# Changing a nanobody against holo-[acyl-carrier-protein] synthase

The target was bacterial holo-[acyl-carrier-protein] synthase, the enzyme that attaches a phosphopantetheine arm to acyl carrier protein. Its modelled site was a largely helical hydrophobic patch, bordered by lysines, arginines, a glutamate and a glycine-rich loop.

Target sequence: MILGIGTDILEIKRIKKVFNSEKKLSRIFTEKEIFKSKGKIESLAGYFSSKESFSKALGTGIGEISFKDIEIKNTSLGKPYIKSEKLDKKIKEVFETKNNKVHLSITHSKEYVVTMVIIEGEYK

Starting nanobody: QVQLQESGGGLVQAGGSLRLSCAASGSVSDFFSTGWYRQAPGKQREFVAISIDDLTTYAGSVKGRFTISRDNAKNTVYLQMNSLEPEDTAVYYCNVDLDGVKYWGQGTQVTVSA

Folding the sequences together gives this model.
């Protein structure tokens, strides 16, 4: 059952000041996300937008769950996903469910990134 | 040390608008983030909006109705609140993050009547 859906559109240039500040970058992104970005601003914009879409799908916004808690990971084939024990526990708490799944899709052009997160789960 | 002073709260009818202001002492251009939180009676303080440079994020319940902004020349952060609903009734707190330290204002009351 779909528990929540979040979408986000972000103009890539809006992350520019953060992208140019190592201090601010490390406050929003994990070391793994920074490494995987390979210095590409559009990758980091995609990660930030994904965090927004997740927080919208969860319905709580940013607060108890930080930007860094919502880490975008990649499979060996490069497919992005969101998964962690902390986020799984939060999903179960918010929706009172068991067995949840998070789906993530990221696309971008030269100027914009669009992301979508779908949270699925089974009611207890 | 940073001191924050909110203003612009008050009583408004549903569907109305208010603009909250948060004046900060000293230079605020070096903040990591600026934001707004709110606390309704008997509830936990909840996130409303945050700004990190040109990046902005809103709680789902206020997106499309509220807009965070800042005026660096006046050292002031704003929250424009449109299409207000009774559920928006709360004490609104301004927040800034400077070098990992969070500073809070004293809050301003917003009351939305049906």
């Amino acid at each position: 059952m779909i528990l929540g859906i979040g979408t986000d559109i972000l103009e890539i240039k809006r992350i520019k000041k953060v992208f140019n500040s190592e201090k601010k970058l490390s406050r929003i992104f994990t070391e793994k996300e920074i490494f995987k970005s390979k210095g590409k601003i559009e990758s980091l914009a995609g990660y930030f937008s994904s965090k927004e879409s997740f927080s919208k799908a969860l319905g709580t916004g940013i607060g108890e769950i930080s930007f860094k808690d919502i880490e975008i990971k990649n499979t060996s084939l490069g497919k992005p996903y969101i998964k962690s024990e902390k986020l799984d526990k939060k999903i179960k708490e918010v929706f009172e469910t068991k067995n949840n799944k998070v789906h993530l899709s990221i696309t971008h052009s030269k100027e914009y990134v669009v992301t979508m997160v779908i949270i699925e789960g089974e009611y207890k | 040390q940073v001191q924050l002073q909110e203003s612009g709260g008050g009583l408004v009818q549903a569907g109305g608008s208010l603009r909250l202001s948060c004046a900060a002492s000293g230079s605020v251009s070096d903040f990591f983030s600026t934001g707004w939180y709110r606390q309704a009676p008997g509830k936990q303080r909840e996130f409303v909006a945050i700004s990190i440079d040109d990046l902005t994020t809103y709680a789902g319940s206020v997106k499309g109705r509220f807009t965070i902004s800042r005026d660096n020349a006046k050292n002031t952060v704003y929250l424009q609140m449109n299409s207000l609903e009774p559920e928006d009734t709360a004490v609104y707190y301004c927040n800034v993050d400077l070098d990992g330290v969070k500073y809070w204002g004293q809050g301003t009351q917003v009351t939305v009547s049906a």

Every structure and outcome here came from computational prediction, and none was measured in an assay. Residues are numbered sequentially along each chain, without an antibody numbering scheme.

The starting nanobody was the first lead. Its Phe32 in CDR1 and its Ile52 and Leu55 in CDR2 met the hydrophobic patch, while its Asp53, Asp97 and Asp99 formed salt bridges with the basic border.

## 1. L55I

The CDR2 change L55I scored below the starting design. Leu55 had nestled among target Leu10, Arg14, Ile15, Val18 and Phe48, but the variant could not be placed reliably. Isoleucine is similarly hydrophobic and branches closer to the backbone, so shape may have mattered in this background.

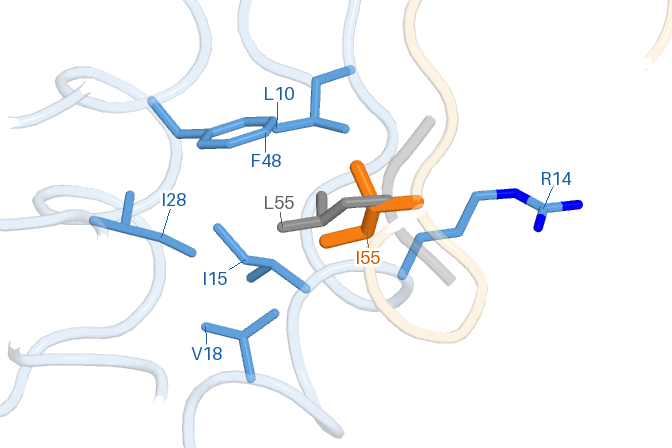
L55I, with the old side chain gray, the new one orange, and target residues including Leu10, Val18 and Phe48 blue. Throughout, dashed lines are the polar contacts of just the one model drawn; only those that persist from model to model count as bonds in the text.

## 2. I52V

I52V, also in CDR2, was predicted to diminish binding. Ile52 had rested against target Ile28 and Phe67. Valine is one carbon smaller and perhaps left a gap in this setting, though no dependable model of the complex emerged to show it.

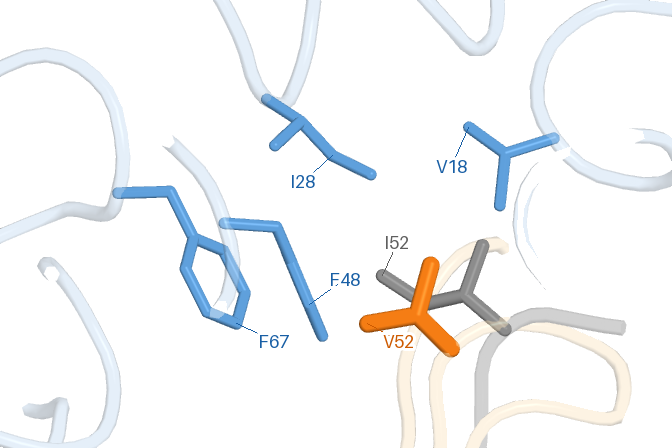
I52V beside target Val18, Ile28, Phe48 and Phe67.

## 3. D53E and L55I

Pairing D53E with L55I was predicted to be deleterious. Binder Asp53 had touched target Lys17 and formed a salt bridge with Lys24. Glutamate kept the charge on a longer arm, but the binding geometry became uncertain. Since L55I had already scored lower alone, D53E could not be blamed.

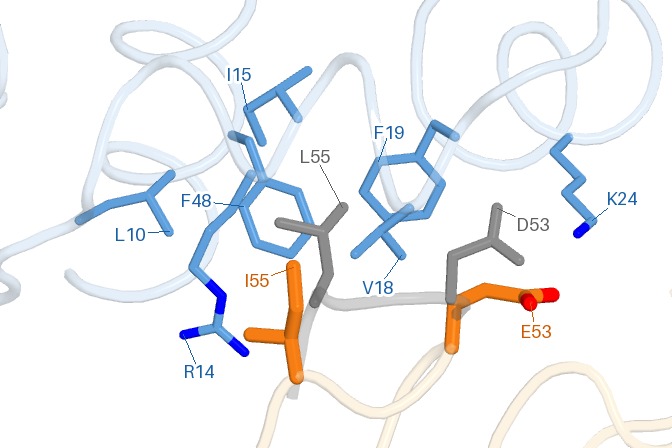
D53E and L55I near target Arg14, Val18, Lys24 and Phe48.

## 4. L98I

The CDR3 change L98I scored below the current lead. Leu98 had made no consistent contact with the target, and the variant had no trustworthy placement, so contacts did not explain the result.

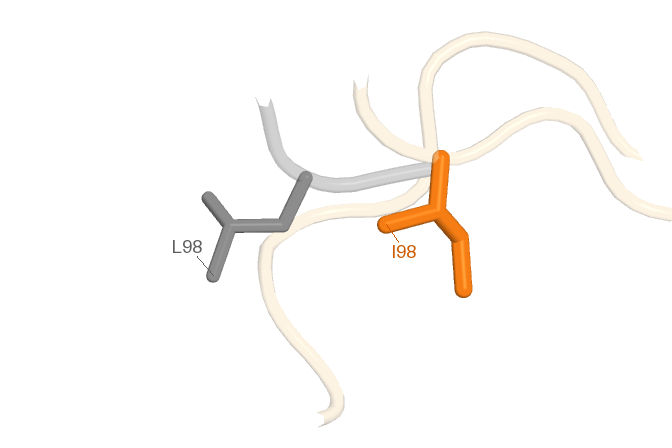
L98I, with no target residue close enough to draw.

## 5. F32D

In CDR1, F32D was predicted to diminish binding. Phe32 had lain against target Lys24, Arg27 and Ile28, whereas the aspartate design gave no convincing complex. An acid might seem suited to basic neighbours, but lysine and arginine also have long hydrocarbon stems, which the ring probably covered better.

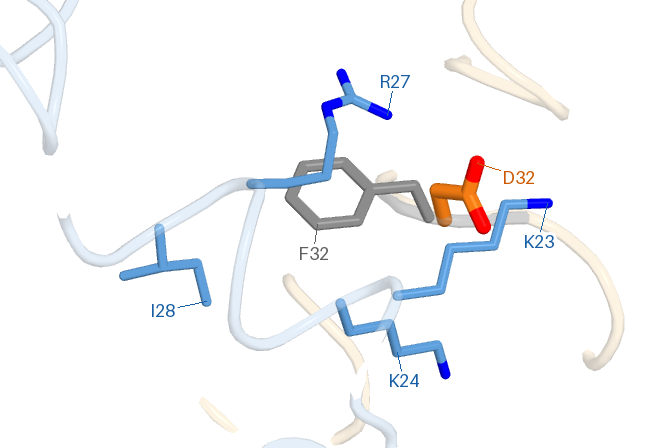
F32D laid onto the earlier design's pose, with target Lys23, Lys24, Arg27 and Ile28.

## 6. D53S

D53S was predicted to be neutral and was not kept. Asp53's contacts with target Lys17 and Lys24 disappeared as the nanobody adopted a different pose. Ser53 instead touched target Asn20 and Ser21 and hydrogen-bonded to the backbones of Phe19 and Glu22. Similar outcomes can thus conceal different interfaces.

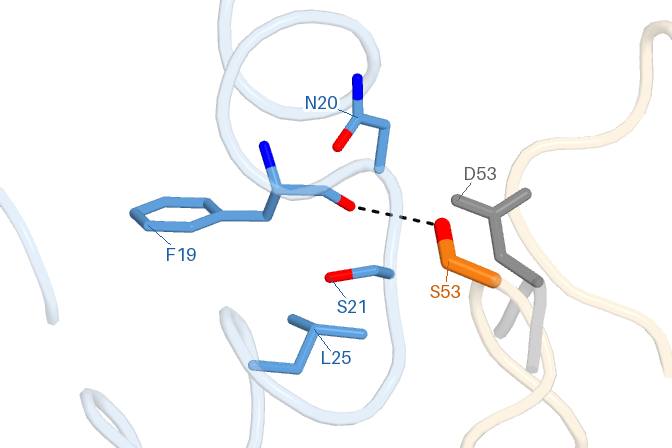
D53S, with the old binder laid onto the new pose, near target Phe19, Asn20 and Ser21.

## 7. T57Y and V101K

The design combining T57Y in CDR2 and V101K in CDR3 scored below the current lead. Thr57 had hydrogen-bonded to target Glu52, while Val101 had no stable partner. The variant's position was unresolved. Either a bulky ring or an added positive charge near a basic site could have been responsible.

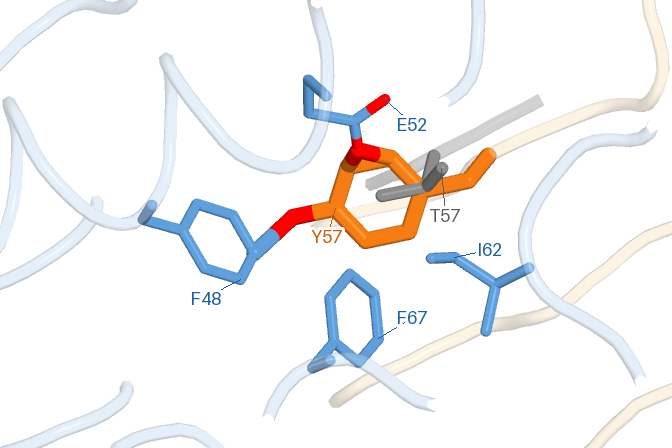
T57Y among target Phe48, Glu52, Ile62 and Phe67.

## 8. I50H and L55I

Together, the CDR2 changes I50H and L55I scored far above the starting design, and this variant became the current lead. Ile50 had only grazed target Phe67; His50 sat against it and hydrogen-bonded to target Glu52. Ile55 retained only Val18 and Phe48 of leucine's target partners.

Elsewhere, binder Phe32 reached target Phe19, binder Ile52 reached target Phe48, and binder Asp97 gained a backbone hydrogen bond with target Arg27. Binder Asp53 lost its lysine contacts. Because L55I alone had scored lower, histidine probably drove the gain, its polar ring suiting a spot between an aromatic residue and an acid.

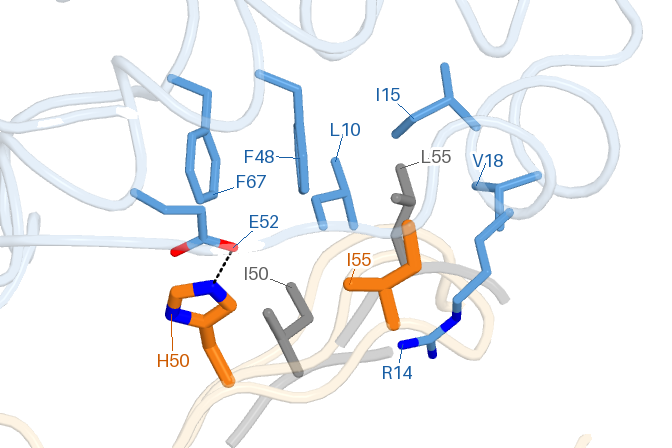
I50H and L55I with target Val18, Phe48, Glu52 and Phe67.

## 9. H50W and K102T

H50W with the CDR3 change K102T was predicted to be strongly deleterious. His50 had engaged target Glu52 and Phe67, while Lys102 had touched target Gly63 and Ser66 and hydrogen-bonded to the Gly63 backbone. No credible binding mode remained. Tryptophan may have been too large or threonine too short; this design could not separate the two.

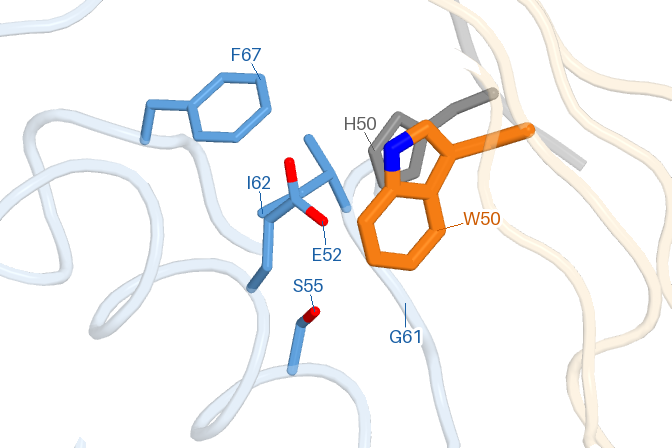
H50W near target Glu52, Ser55, Ile62 and Phe67.

## 10. I52V

Made in the lead carrying His50 and Ile55, I52V was predicted to boost binding and was kept. Valine touched the same target residues as isoleucine: Phe19, Ile28, Phe48 and Phe67. The contacts therefore did not explain the gain. Since this change had scored lower in design 2, the altered neighbours may have made a smaller residue fit better.

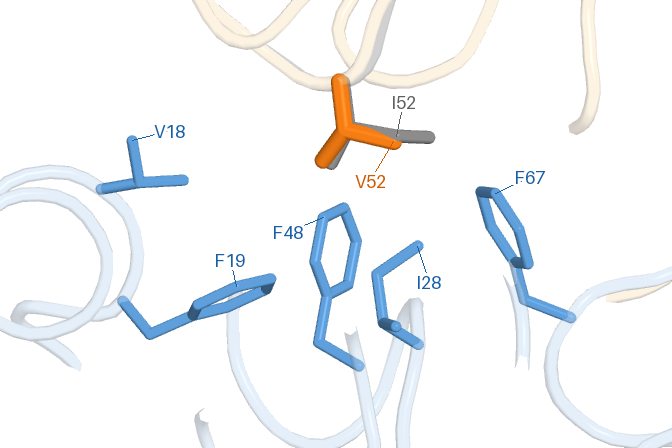
I52V surrounded by target Phe19, Ile28, Phe48 and Phe67.

## 11. S33I

The CDR1 change S33I scored above the current lead and was carried forward. Ser33 had only brushed target Arg27, Ile28 and Phe67, whereas Ile33 settled against Ile28 and Phe67. Replacing a small polar group with a larger hydrophobic one plausibly filled spare room over the patch. Binder framework residue Phe47 also gained contact with target Thr60 and Gly61.

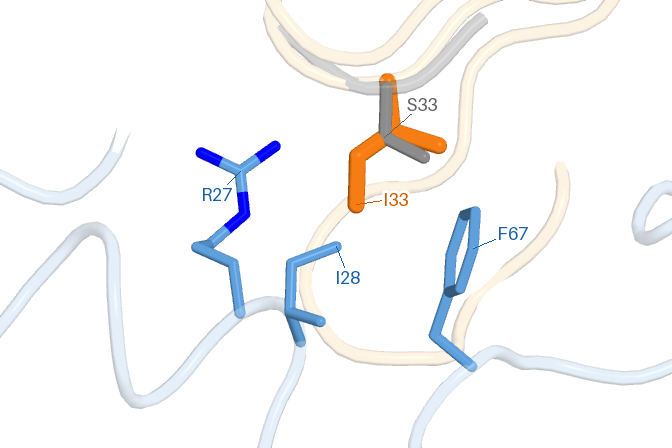
S33I facing target Arg27, Ile28 and Phe67.

## 12. I55L

Restoring leucine with I55L was predicted to be neutral, so Ile55 stayed. The side chain still met target Val18 and Phe48 but exchanged Leu10 for Arg14, and binder Asp54 lost its salt bridge with that arginine. The earlier preference for leucine evidently depended on the surrounding sequence.

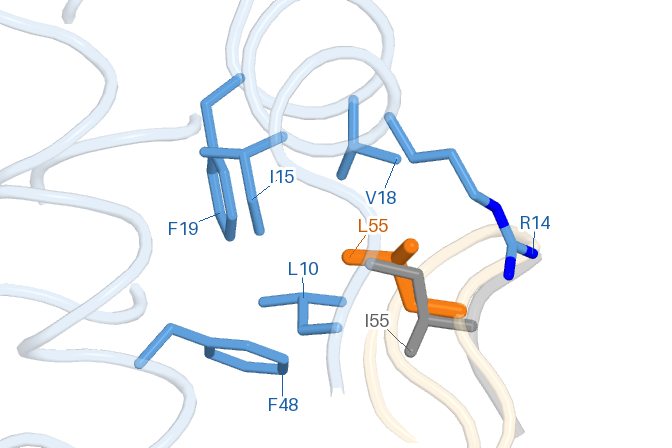
I55L with target Leu10, Arg14, Val18 and Phe48.

## 13. V52I

The reversal V52I scored below the current lead. Isoleucine kept contact with target Ile28, Phe48 and Phe67 but lost Phe19. Binder Phe47 also parted from target Thr60, and binder Ile55 from target Leu10. The extra carbon may have nudged the interface out of place, consistent with design 10.

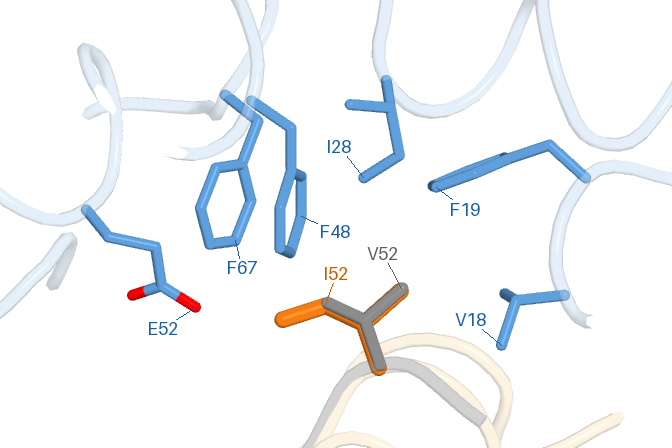
V52I beside target Phe19, Ile28, Phe48 and Phe67.

## 14. D99E

D99E in CDR3 scored about level with the current lead and was not adopted. Asp99 had formed a salt bridge with target Arg27, and the longer Glu99 paired with target Lys23 instead. The basic border apparently offered comparable partners to either acid.

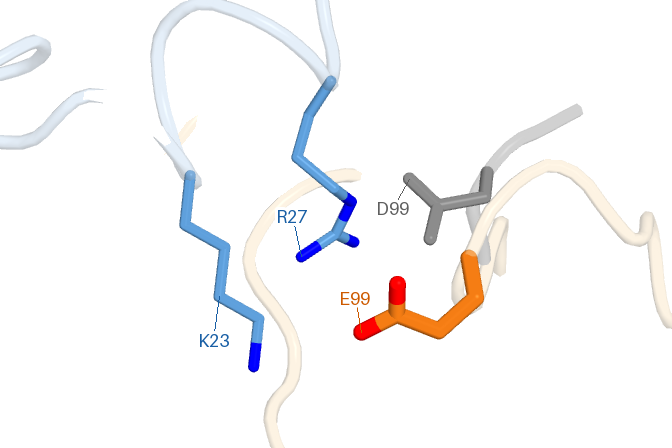
D99E near target Lys23 and Arg27.

## 15. G100A

The neighbouring change G100A was predicted to be neutral, and glycine stayed. Neither residue made lasting contact with the target. Binder Lys102 gained a contact with target Glu64, without evident benefit.

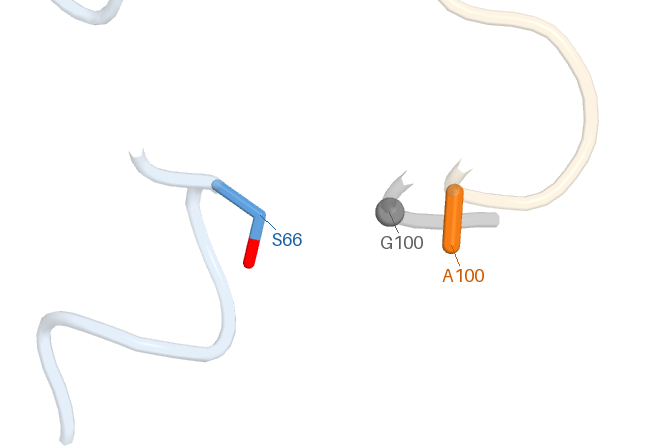
G100A with target Ser66.

## 16. V52Y

V52Y was predicted to diminish binding sharply. Tyr52 kept target Phe19, Ile28 and Phe48, lost Phe67, and added Val18 and a hydrogen bond to the Lys24 backbone. Meanwhile, binder Phe32 lost target Val18 and Phe19, and binder Phe47 lost target Thr60. The large ring probably made its new contacts by displacing its neighbours.

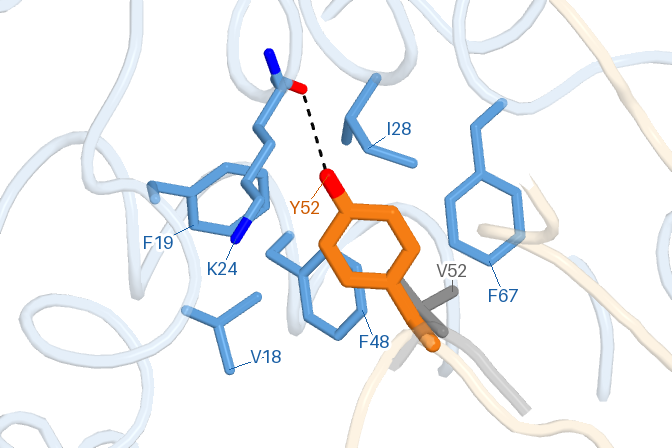
V52Y among target Val18, Phe19, Lys24, Ile28, Phe48 and Phe67.

## 17. L98I

Repeated in the current lead, L98I was predicted to be neutral and was not retained. Both side chains merely skimmed target Arg27. The penalty seen in design 4 did not recur, for reasons the contacts left unclear.

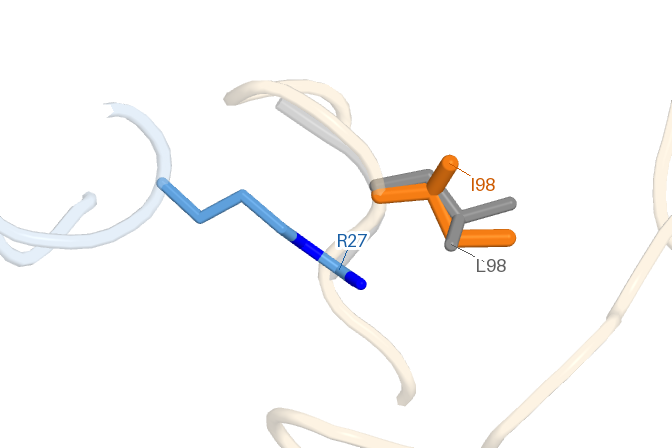
L98I next to target Arg27.

## 18. D30W

The CDR1 change D30W was predicted to be beneficial and entered the lead. Asp30's salt bridge with target Arg27 gave way to Trp30 lying against target Lys24, a pairing that can suit a broad aromatic ring. Binder Asp97 gained a salt bridge with Arg27, perhaps compensating for the lost acid. Binder Phe32 also gained target Ile28, while binder Lys102 lost a hydrogen bond to the backbone of target Ile65.

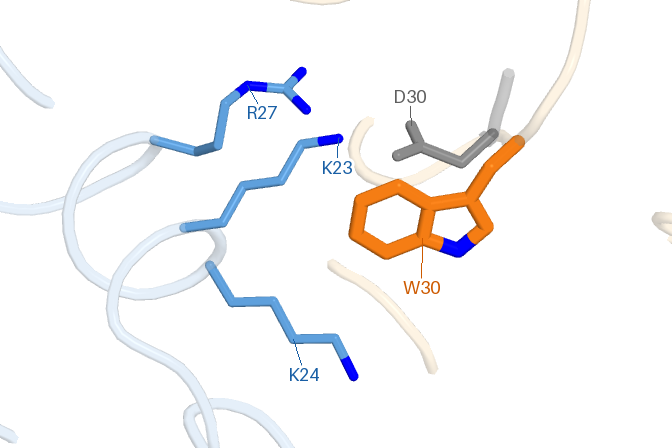
D30W beside target Lys23, Lys24 and Arg27.

## 19. I55P

I55P scored far below the current lead and was discarded. Ile55 had contacted target Leu10, Arg14, Val18 and Phe48, but the proline design found no well-defined position. Proline restricts the backbone and lacks an amide hydrogen, so it may have distorted CDR2 as well as covering less of the patch.

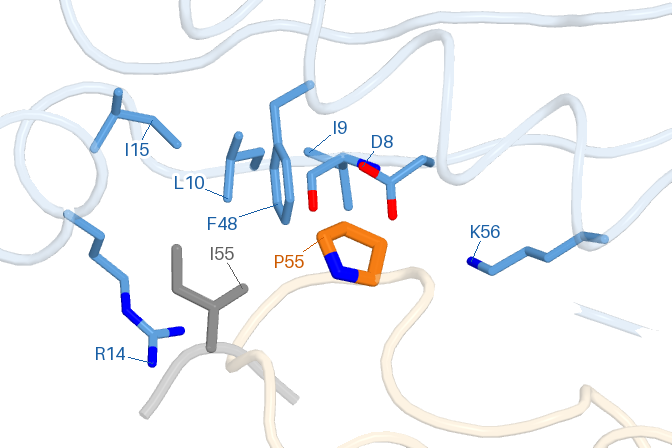
I55P laid onto the earlier design's pose, near target Leu10, Arg14, Ile15 and Phe48.

## The final design and what the target favored

Design 18 was the best overall and scored far above the start, with a confidently predicted interface. It carried D30W, S33I, I50H, I52V and L55I.

Final sequence: QVQLQESGGGLVQAGGSLRLSCAASGSVSWFFITGWYRQAPGKQREFVAHSVDDITTYAGSVKGRFTISRDNAKNTVYLQMNSLEPEDTAVYYCNVDLDGVKYWGQGTQVTVSA

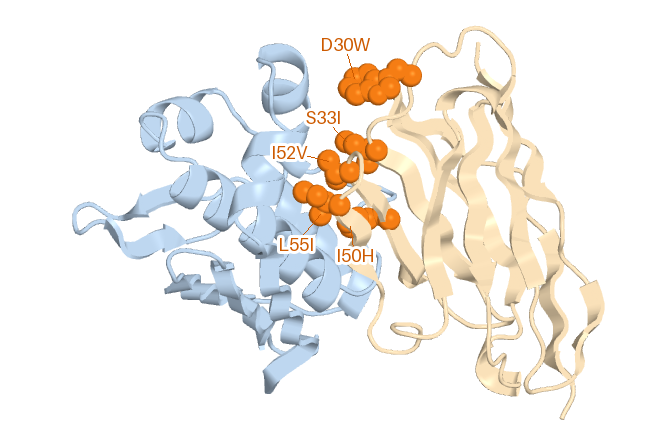
The final complex, with the target pale blue, the binder pale orange, and side chains that differ from the start as orange spheres.

The predictions favored closely fitted hydrophobic side chains over target Val18, Phe19, Ile28, Phe48 and Phe67. On the binder, that meant phenylalanine at 32, isoleucine at 33, isoleucine or leucine at 55 and, once His50 and Ile55 were present, valine at 52. Beside this core, they favored hydrogen-bond donors facing target Glu52, supplied by binder His50 and Thr57.

At the basic border, the favored design mixed aromatic contact with charge pairing. Binder Trp30 covered target Lys24, binder Asp54 paired with target Arg14 and Lys17, and binder Asp97 and Asp99 paired with target Arg27, although glutamate served about as well at 99. Binder Tyr37, Phe47, Lys102 and Trp104 met the glycine-rich loop, but none was changed in isolation.

The predictions argued against aspartate at binder position 32, tyrosine at 52 and proline at 55, and against the combinations H50W with K102T and T57Y with V101K. Conservative changes at 52, 55 and 98 had different outcomes in different backgrounds, so such choices were worth revisiting after the interface had shifted.